# Redesigning a nanobody against Na(+)-translocating NADH-quinone reductase subunit F

The target is subunit F of the Na(+)-translocating NADH-quinone reductase from Negativicutes.

Target sequence: MPQLMTKEEIHEFGLQILSRYLEANAYEIEMMHPNMQMFPHIIAKKNGQLVFIIAATDVYPNKGSFADSEKAALLENAAKFDAQAACAYLGIANAAGAKAKDKELCGKAYKNANFLTDFGGLEFIYFKD

Starting nanobody, numbered sequentially along the chain: QVQLQESGGGLVQAGGSLRLSCAASGRTSGIVLMGWFRQAPGTEREFVAAIFTDSGSTYYADSVKGRFTISIDKAKNTVYLQMNSLKPEDTAVYYCAALVLRIGSLPTIYWGQGTQVTVSS

Modelled complex:
């Protein structure tokens, strides 16, 4: 049996995907912390603007999420430093399972498996008005 | 816990210069970003400048770009704000802040007591 990835390994893989996205979109990464319990996970800069980023990664058919309280706390801290706040929600699916909708691969991530990634970019958080 | 102590404030004529210092002490591990903020009476505290402790990358509010320079002495856990070409509108209490990350909790911002800067015309 292939070995399952831990939640921490899935998160770290998600951060690798996010890092490549940020660099490809002209962000400079100023800080990245791999521990999933340590917010923010990334602080990045684009065009002189800081963004505090939290990332959640999950395996098909699930997608990452954050509680409203976590998003609110991120925004409050970012705003104090004149920074934006954003969430990154990442989904990964085994490449073969995604095409065939293989139910044996749903909700599981195996080490050394090929993955398709589902990431729609940063979702910025704003104060409600 | 992190303690921040500002110094270097005072009275200066418009066009003059001051250098603020902020020394961090206590449990300083986990500080990732340090900065300066200011608050004039009857206003909200506003961002002035920040510096990342590892990389030394700096960020400034538009109102101070080209006039203020933030720097860090990592060995002393001390950040500085060199303020040049001071204007009366720079008059405020200047606060040092540190962003600290901790495992299993939300990030925490620690604040200093503040140092008064007064710019006379």
């Amino acid at each position: 049996m292939p070995q399952l990835m831990t939640k921490e390994e899935i998160h770290e893989f998600g951060l690798q995907i996010l890092s490549r996205y940020l660099e490809a979109n002209a962000y400079e990464i100023e800080m990245m912390h791999p521990n999933m319990q340590m917010f923010p996970h990334i602080i990045a800069k684009k065009n002189g603007q800081l963004v505090f980023i939290i990332a959640a990664t999950d395996v098909y058919p699930n997608k990452g999420s954050f509680a409203d309280s976590e998003k609110a706390a991120l925004l409050e801290n970012a705003a104090k430093f004149d920074a934006q706040a954003a969430c990154a929600y990442l989904g990964i699916a085994n490449a073969a399972g995604a095409k065939a909708k293989d139910k044996e691969l749903c909700g599981k991530a195996y080490k050394n498996a090929n993955f398709l990634t589902d990431f729609g970019g940063l979702e910025f958080i704003y104060f409600k008005d | 816990q992190v303690q921040l102590q500002e110094s270097g404030g005072g009275l200066v004529q418009a066009g003059g210069s001051l250098r603020l210092s902020c020394a961090a002490s206590g449990r300083t591990s986990g500080i990732v970003l340090m900065g300066w903020f200011r608050q004039a009476p009857g206003t909200e505290r506003e961002f002035v400048a920040a510096i990342f402790t590892d990389s030394g990358s700096t960020y400034y509010a538009d109102s101070v770009k080209g006039r203020f320079t933030i720097s860090i002495d990592k060995a002393k856990n001390t950040v500085y704000l060199q303020m040049n070409s001071l204007k009366p509108e720079d008059t405020a209490v200047y606060y040092c802040a540190a962003l600290v990350l901790r495992i299993g909790s939300l990030p925490t911002i620690y604040w200093g007591q503040g140092t008064q800067v007064t710019v006379s015309s």

All structures and binding effects described here are computed predictions, and none has been measured.

## 1. What does V32P+S105G+L106P do?

In the binder's CDR1, V32 has no consistent target contact. In CDR3, S105 grazes target Q37 and L106 rests on target A73. The variant is predicted to bind more tightly and becomes the parent sequence.

P32 now meets target M31, P106 keeps the A73 contact, and G105 brushes target Q37 and F39. The prolines may steady their loops, though no replacement can be credited individually.

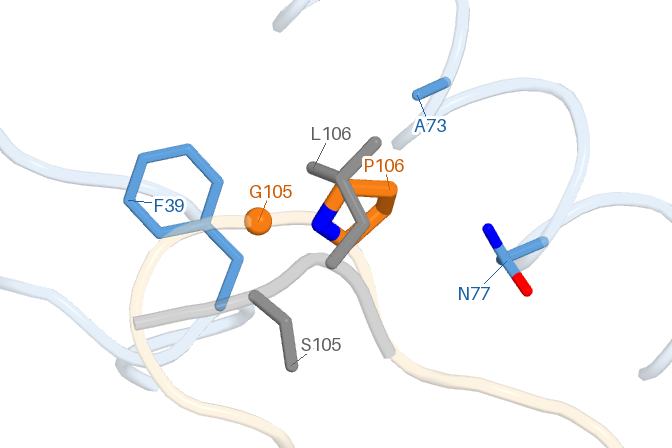
L106P and S105G near target F39, A73 and N77, with old side chains gray, new ones orange and target residues blue. Each close-up shows one of several predicted models, with close polar atoms joined by dashes; only those that persist from model to model count as bonds in the text.

## 2. How does Y59T+P107A fare?

Y59 in CDR2 lies against target L50, and P107 in CDR3 against target P40 and N77. Computed binding goes up, so both replacements carry forward.

T59 still touches L50. The A107 backbone hydrogen-bonds to target F39 and N77, while G105 gains backbone bonds to target Q37 and F39. Unlike proline, alanine has a backbone NH to donate, which probably helps CDR3 pair with this target loop.

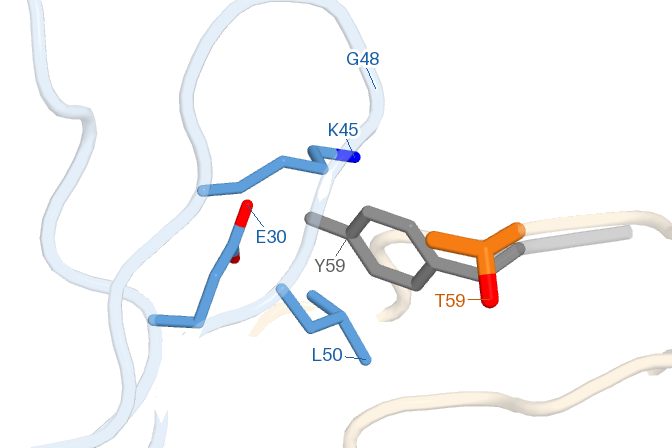
Y59T beside target E30, K45, G48 and L50.

## 3. Does R102Q change anything?

R102 in CDR3 only skims target Q37, M38 and F39. The replacement is predicted to be neutral, and the parent sequence stays. Q102 is similarly peripheral, suggesting that the positive charge contributes little.

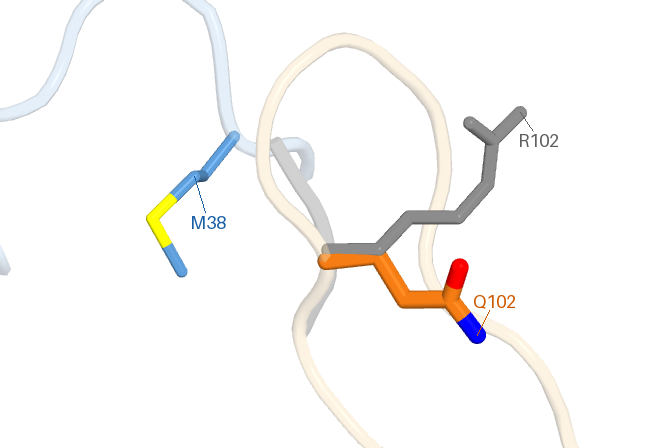
R102Q near target M38.

## 4. What happens with S55D+L99V+G104S?

S55 in CDR2 hydrogen-bonds to target E30. In CDR3, L99 nestles against target F52 and F81, and G104 pairs with the backbone of target Q37. The result is a large predicted loss, and the variant is dropped.

No reliable bound arrangement emerges, so the cause is uncertain. Aspartate might repel E30, and valine might fall short of the aromatic rings.

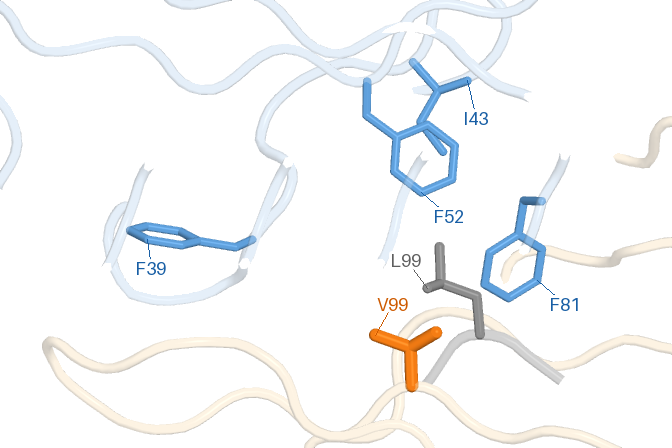
L99V among target F39, I43, F52 and F81.

## 5. Where does P32M+S57H+L99S lead?

P32 contacts target M31, S57 in CDR2 hydrogen-bonds to target E30 and K45, and L99 meets target F52 and F81. The modelled interaction gets much weaker, leaving the parent sequence in place.

Again the binder cannot be placed with confidence. Both variants that shorten L99 fare badly, hinting that its hydrophobic reach matters, but neither isolates it.

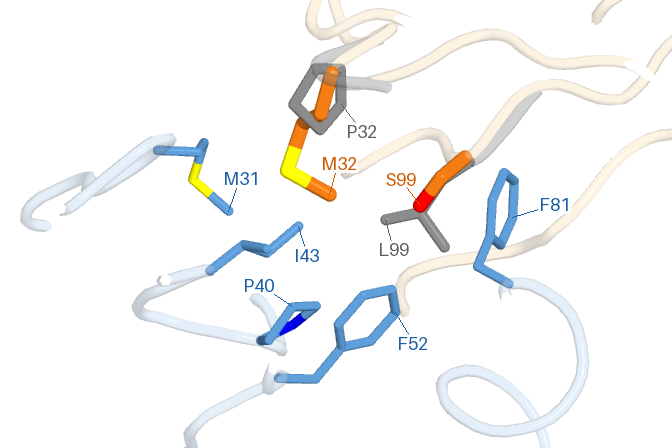
P32M and L99S laid onto the parent's pose, with target M31, P40, I43, F52 and F81.

## 6. What does T59Y do on its own?

This replacement restores the CDR2 tyrosine where T59 touches target L50. Computed binding is essentially unchanged, and threonine stays.

Y59 contacts L50 and hydrogen-bonds to the backbones of target G48 and D82, but binder S55, S57 and T58 each lose a hydrogen bond. These effects may cancel. The result also points to P107A as the source of variant 2's predicted gain.

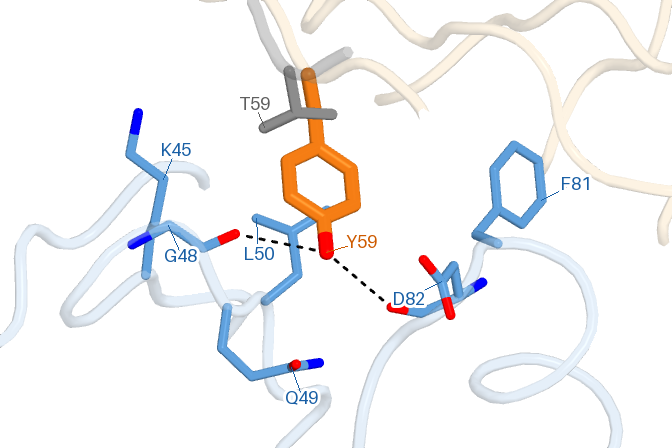
T59Y with target K45, G48, L50 and D82.

## 7. How does I103E affect the interface?

I103 in CDR3 leans on target M38. Glutamate here is predicted to be beneficial and enters the parent sequence.

E103 forms a hydrogen bond to target N35. A carboxylate is a good acceptor for asparagine's amide, and that pairing apparently suits this spot better than a hydrophobic contact.

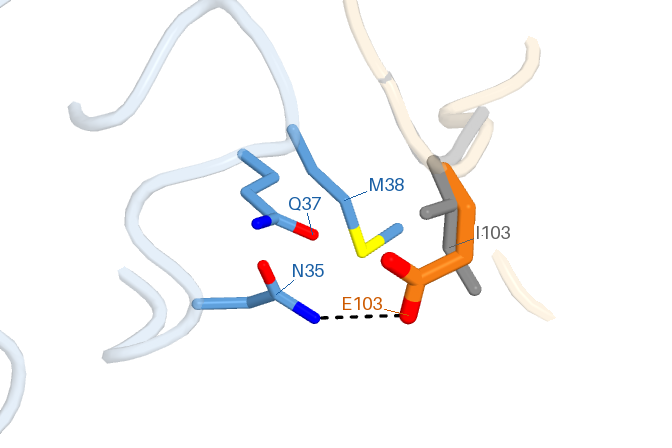
I103E beside target N35, Q37 and M38.

## 8. What comes of E103S+G105F?

In CDR3, E103 bonds to target N35, and G105 to the backbones of target Q37 and F39. Computed binding goes down sharply, so neither replacement is kept.

Both new residues make only glancing contact, without those hydrogen bonds. Serine is probably too short to reach N35, and phenylalanine may keep the backbones apart.

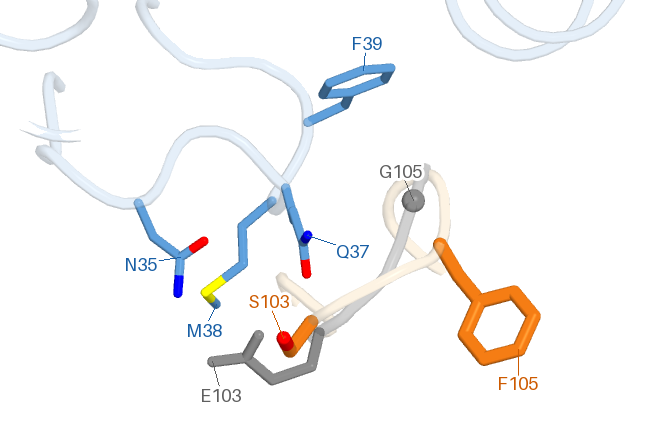
G105F and E103S with target N35, Q37, M38 and F39.

## 9. What is the effect of G35S+S57I+I109V?

G35 in CDR1 brushes target F81, S57 bonds to target E30 and K45, and I109 in CDR3 sits against target N77, K80 and F81. The variant is predicted to be strongly deleterious and is set aside.

S35 now rests on F81 and V109 keeps the same partners. I57 touches E30 without hydrogen bonding, and binder P32 loses target M31. Removing the S57 hydroxyl is a plausible cause, though it is not tested alone here.

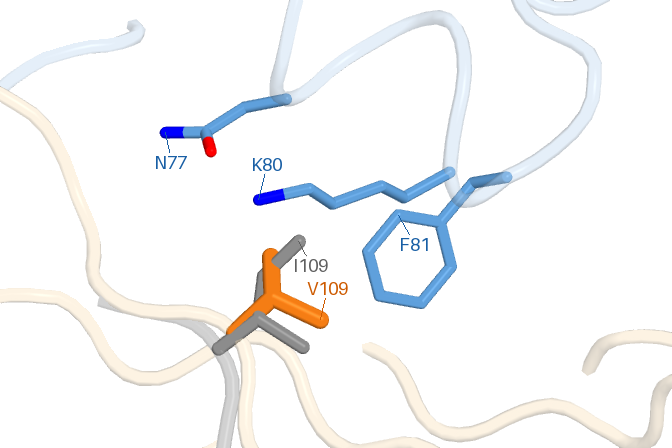
I109V against target N77, K80 and F81.

## 10. Does G104N+P106S make a difference?

In CDR3, G104 bonds to the backbone of target Q37, and P106 touches target A73. The modelled interaction holds about steady, and the parent sequence is retained.

N104 lies against Q37 in place of the backbone bond, while S106 makes only faint contacts. The new packing may offset what is lost.

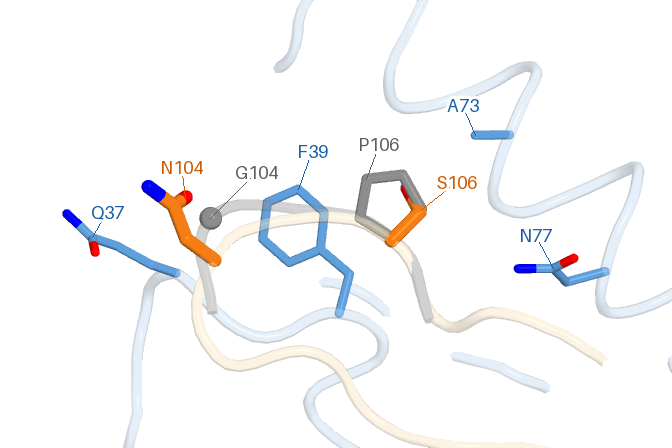
P106S and G104N near target Q37, F39, A73 and N77.

## 11. How does L33I+G105N+I109L compare?

L33 in CDR1 contacts target F52 and F81, G105 pairs with target Q37 and F39, and I109 meets target N77, K80 and F81. This variant is predicted to bind more weakly and is discarded.

I33 loses target F52, L109 loses N77, and N105 has no stable contact. Binder A107 also gives up its bond to F39. Altered side-chain branching and disrupted backbone pairing could both contribute.

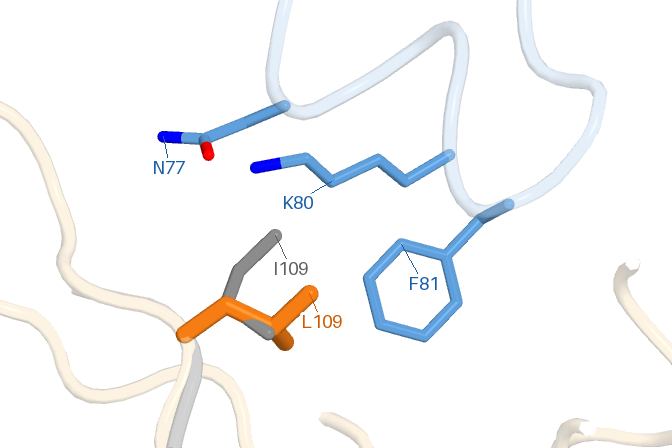
I109L beside target N77, K80 and F81.

## 12. What follows from F52V+R102Q?

The binder's own F52, in CDR2, covers target E30, I43 and L50, while R102 grazes target Q37 and M38. The pair brings a predicted gain and joins the parent sequence.

V52 touches only E30, but binder P32 now reaches I43, and S55 and S57 settle against E30. Since R102Q alone was neutral earlier, F52V is the likelier cause: a smaller side chain may let its neighbours approach more closely.

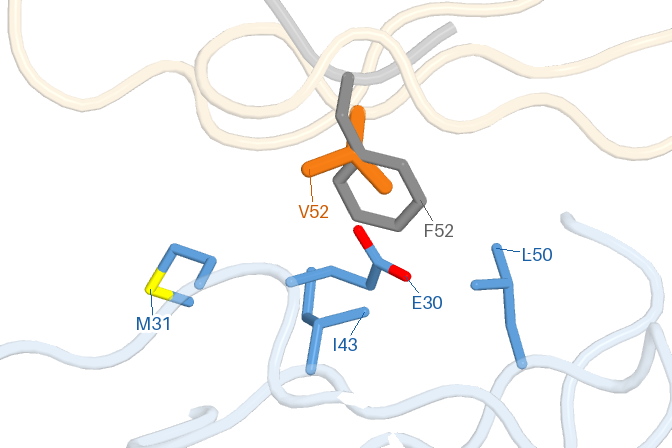
F52V with target E30, M31, I43 and L50.

## 13. What does L101P+G104L bring?

In CDR3, L101 rests on target H33 and M38, and G104 bonds to the backbone of target Q37. Computed binding goes down, and the parent sequence stands.

P101 keeps only M38, L104 touches Q37 without the backbone bond, and binder E103 loses target N35. Because variant 10 tolerated losing that backbone bond, proline reshaping the loop is a reasonable suspect, although L104 may share the blame.

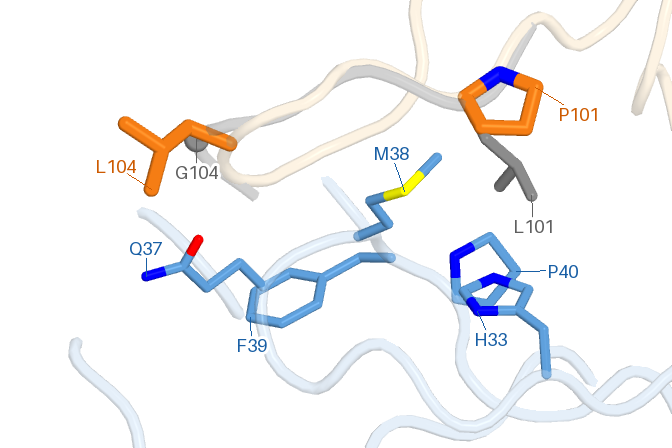
L101P and G104L near target H33, Q37, M38, F39 and P40.

## 14. How does S55P+G105L play out?

S55 hydrogen-bonds to target E30, and G105 to target Q37 and F39. The variant is predicted to bind far more weakly and goes no further.

P55, lacking a hydroxyl, hardly reaches E30, and L105 makes no lasting contact. Binder E103 and A107 lose their bonds to target N35 and F39, respectively. As in variants 8 and 11, a larger residue at 105 seems to obstruct backbone pairing.

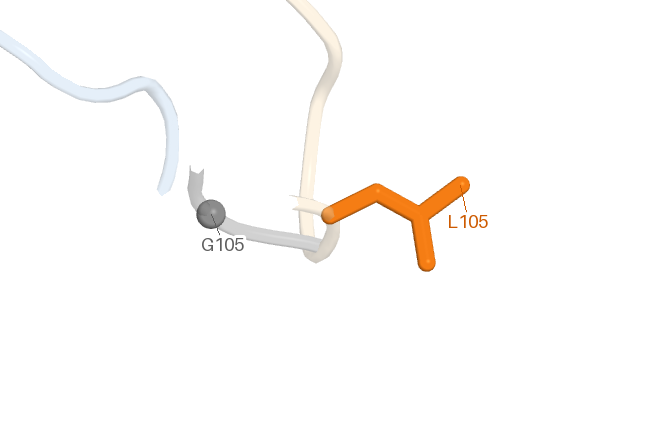
G105L with the parent binder laid onto the new pose, where no target residue is close enough to draw.

## 15. What happens with S57R?

S57 in CDR2 touches target E30 and hydrogen-bonds to both it and target K45. The replacement is predicted to be deleterious, so serine stays.

R57 forms a salt bridge with E30, but the K45 bond disappears. Binder S55 also loses E30, and framework F47 loses target F81. The long side chain appears to disturb more than its charge pairing repays.

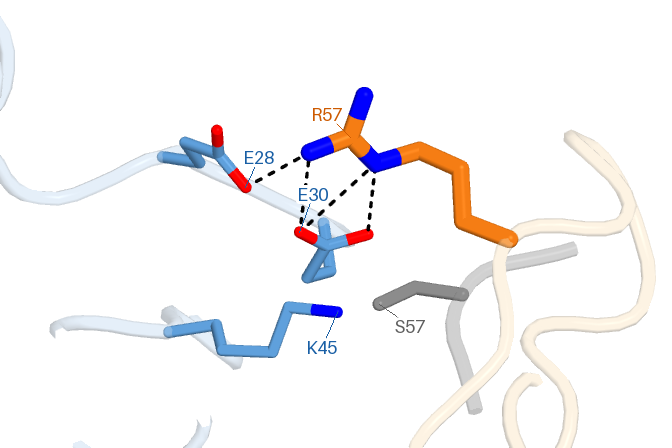
S57R beside target E28, E30 and K45.

## What does this target want from a binder?

The best design is variant 12, which is predicted to bind far more tightly than the start and has a confidently modelled interface. It carries V32P+F52V+Y59T+R102Q+I103E+S105G+L106P+P107A.

Final sequence: QVQLQESGGGLVQAGGSLRLSCAASGRTSGIPLMGWFRQAPGTEREFVAAIVTDSGSTTYADSVKGRFTISIDKAKNTVYLQMNSLKPEDTAVYYCAALVLQEGGPATIYWGQGTQVTVSS

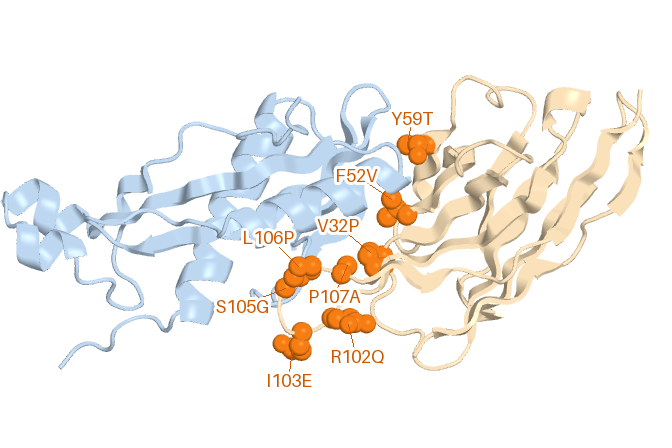
The final complex, with the target pale blue, the binder pale orange and side chains that differ from the start as orange spheres.

The predictions favor hydrophobic cover around target F81, supplied by binder L33, L99 and I109 and framework F37 and F47. Variants that shorten or rebranch those aliphatic side chains all fare worse, though each includes other replacements.

Along target Q37 to F39, they favor backbone pairing with CDR3, through glycine at binder position 105 and alanine, with its free NH, at 107. Nearby, leucine suits 101 and glutamate at 103 reaches target N35. Binder positions 102, 104 and 106 tolerate some change.

Around target E30 and K45, they favor small hydroxyl side chains at binder 55 and 57 and a compact valine at 52, while 59 accepts threonine or tyrosine. They argue against bulk at 57 or 105 and proline at 107, and against adding even a salt bridge when it displaces existing contacts.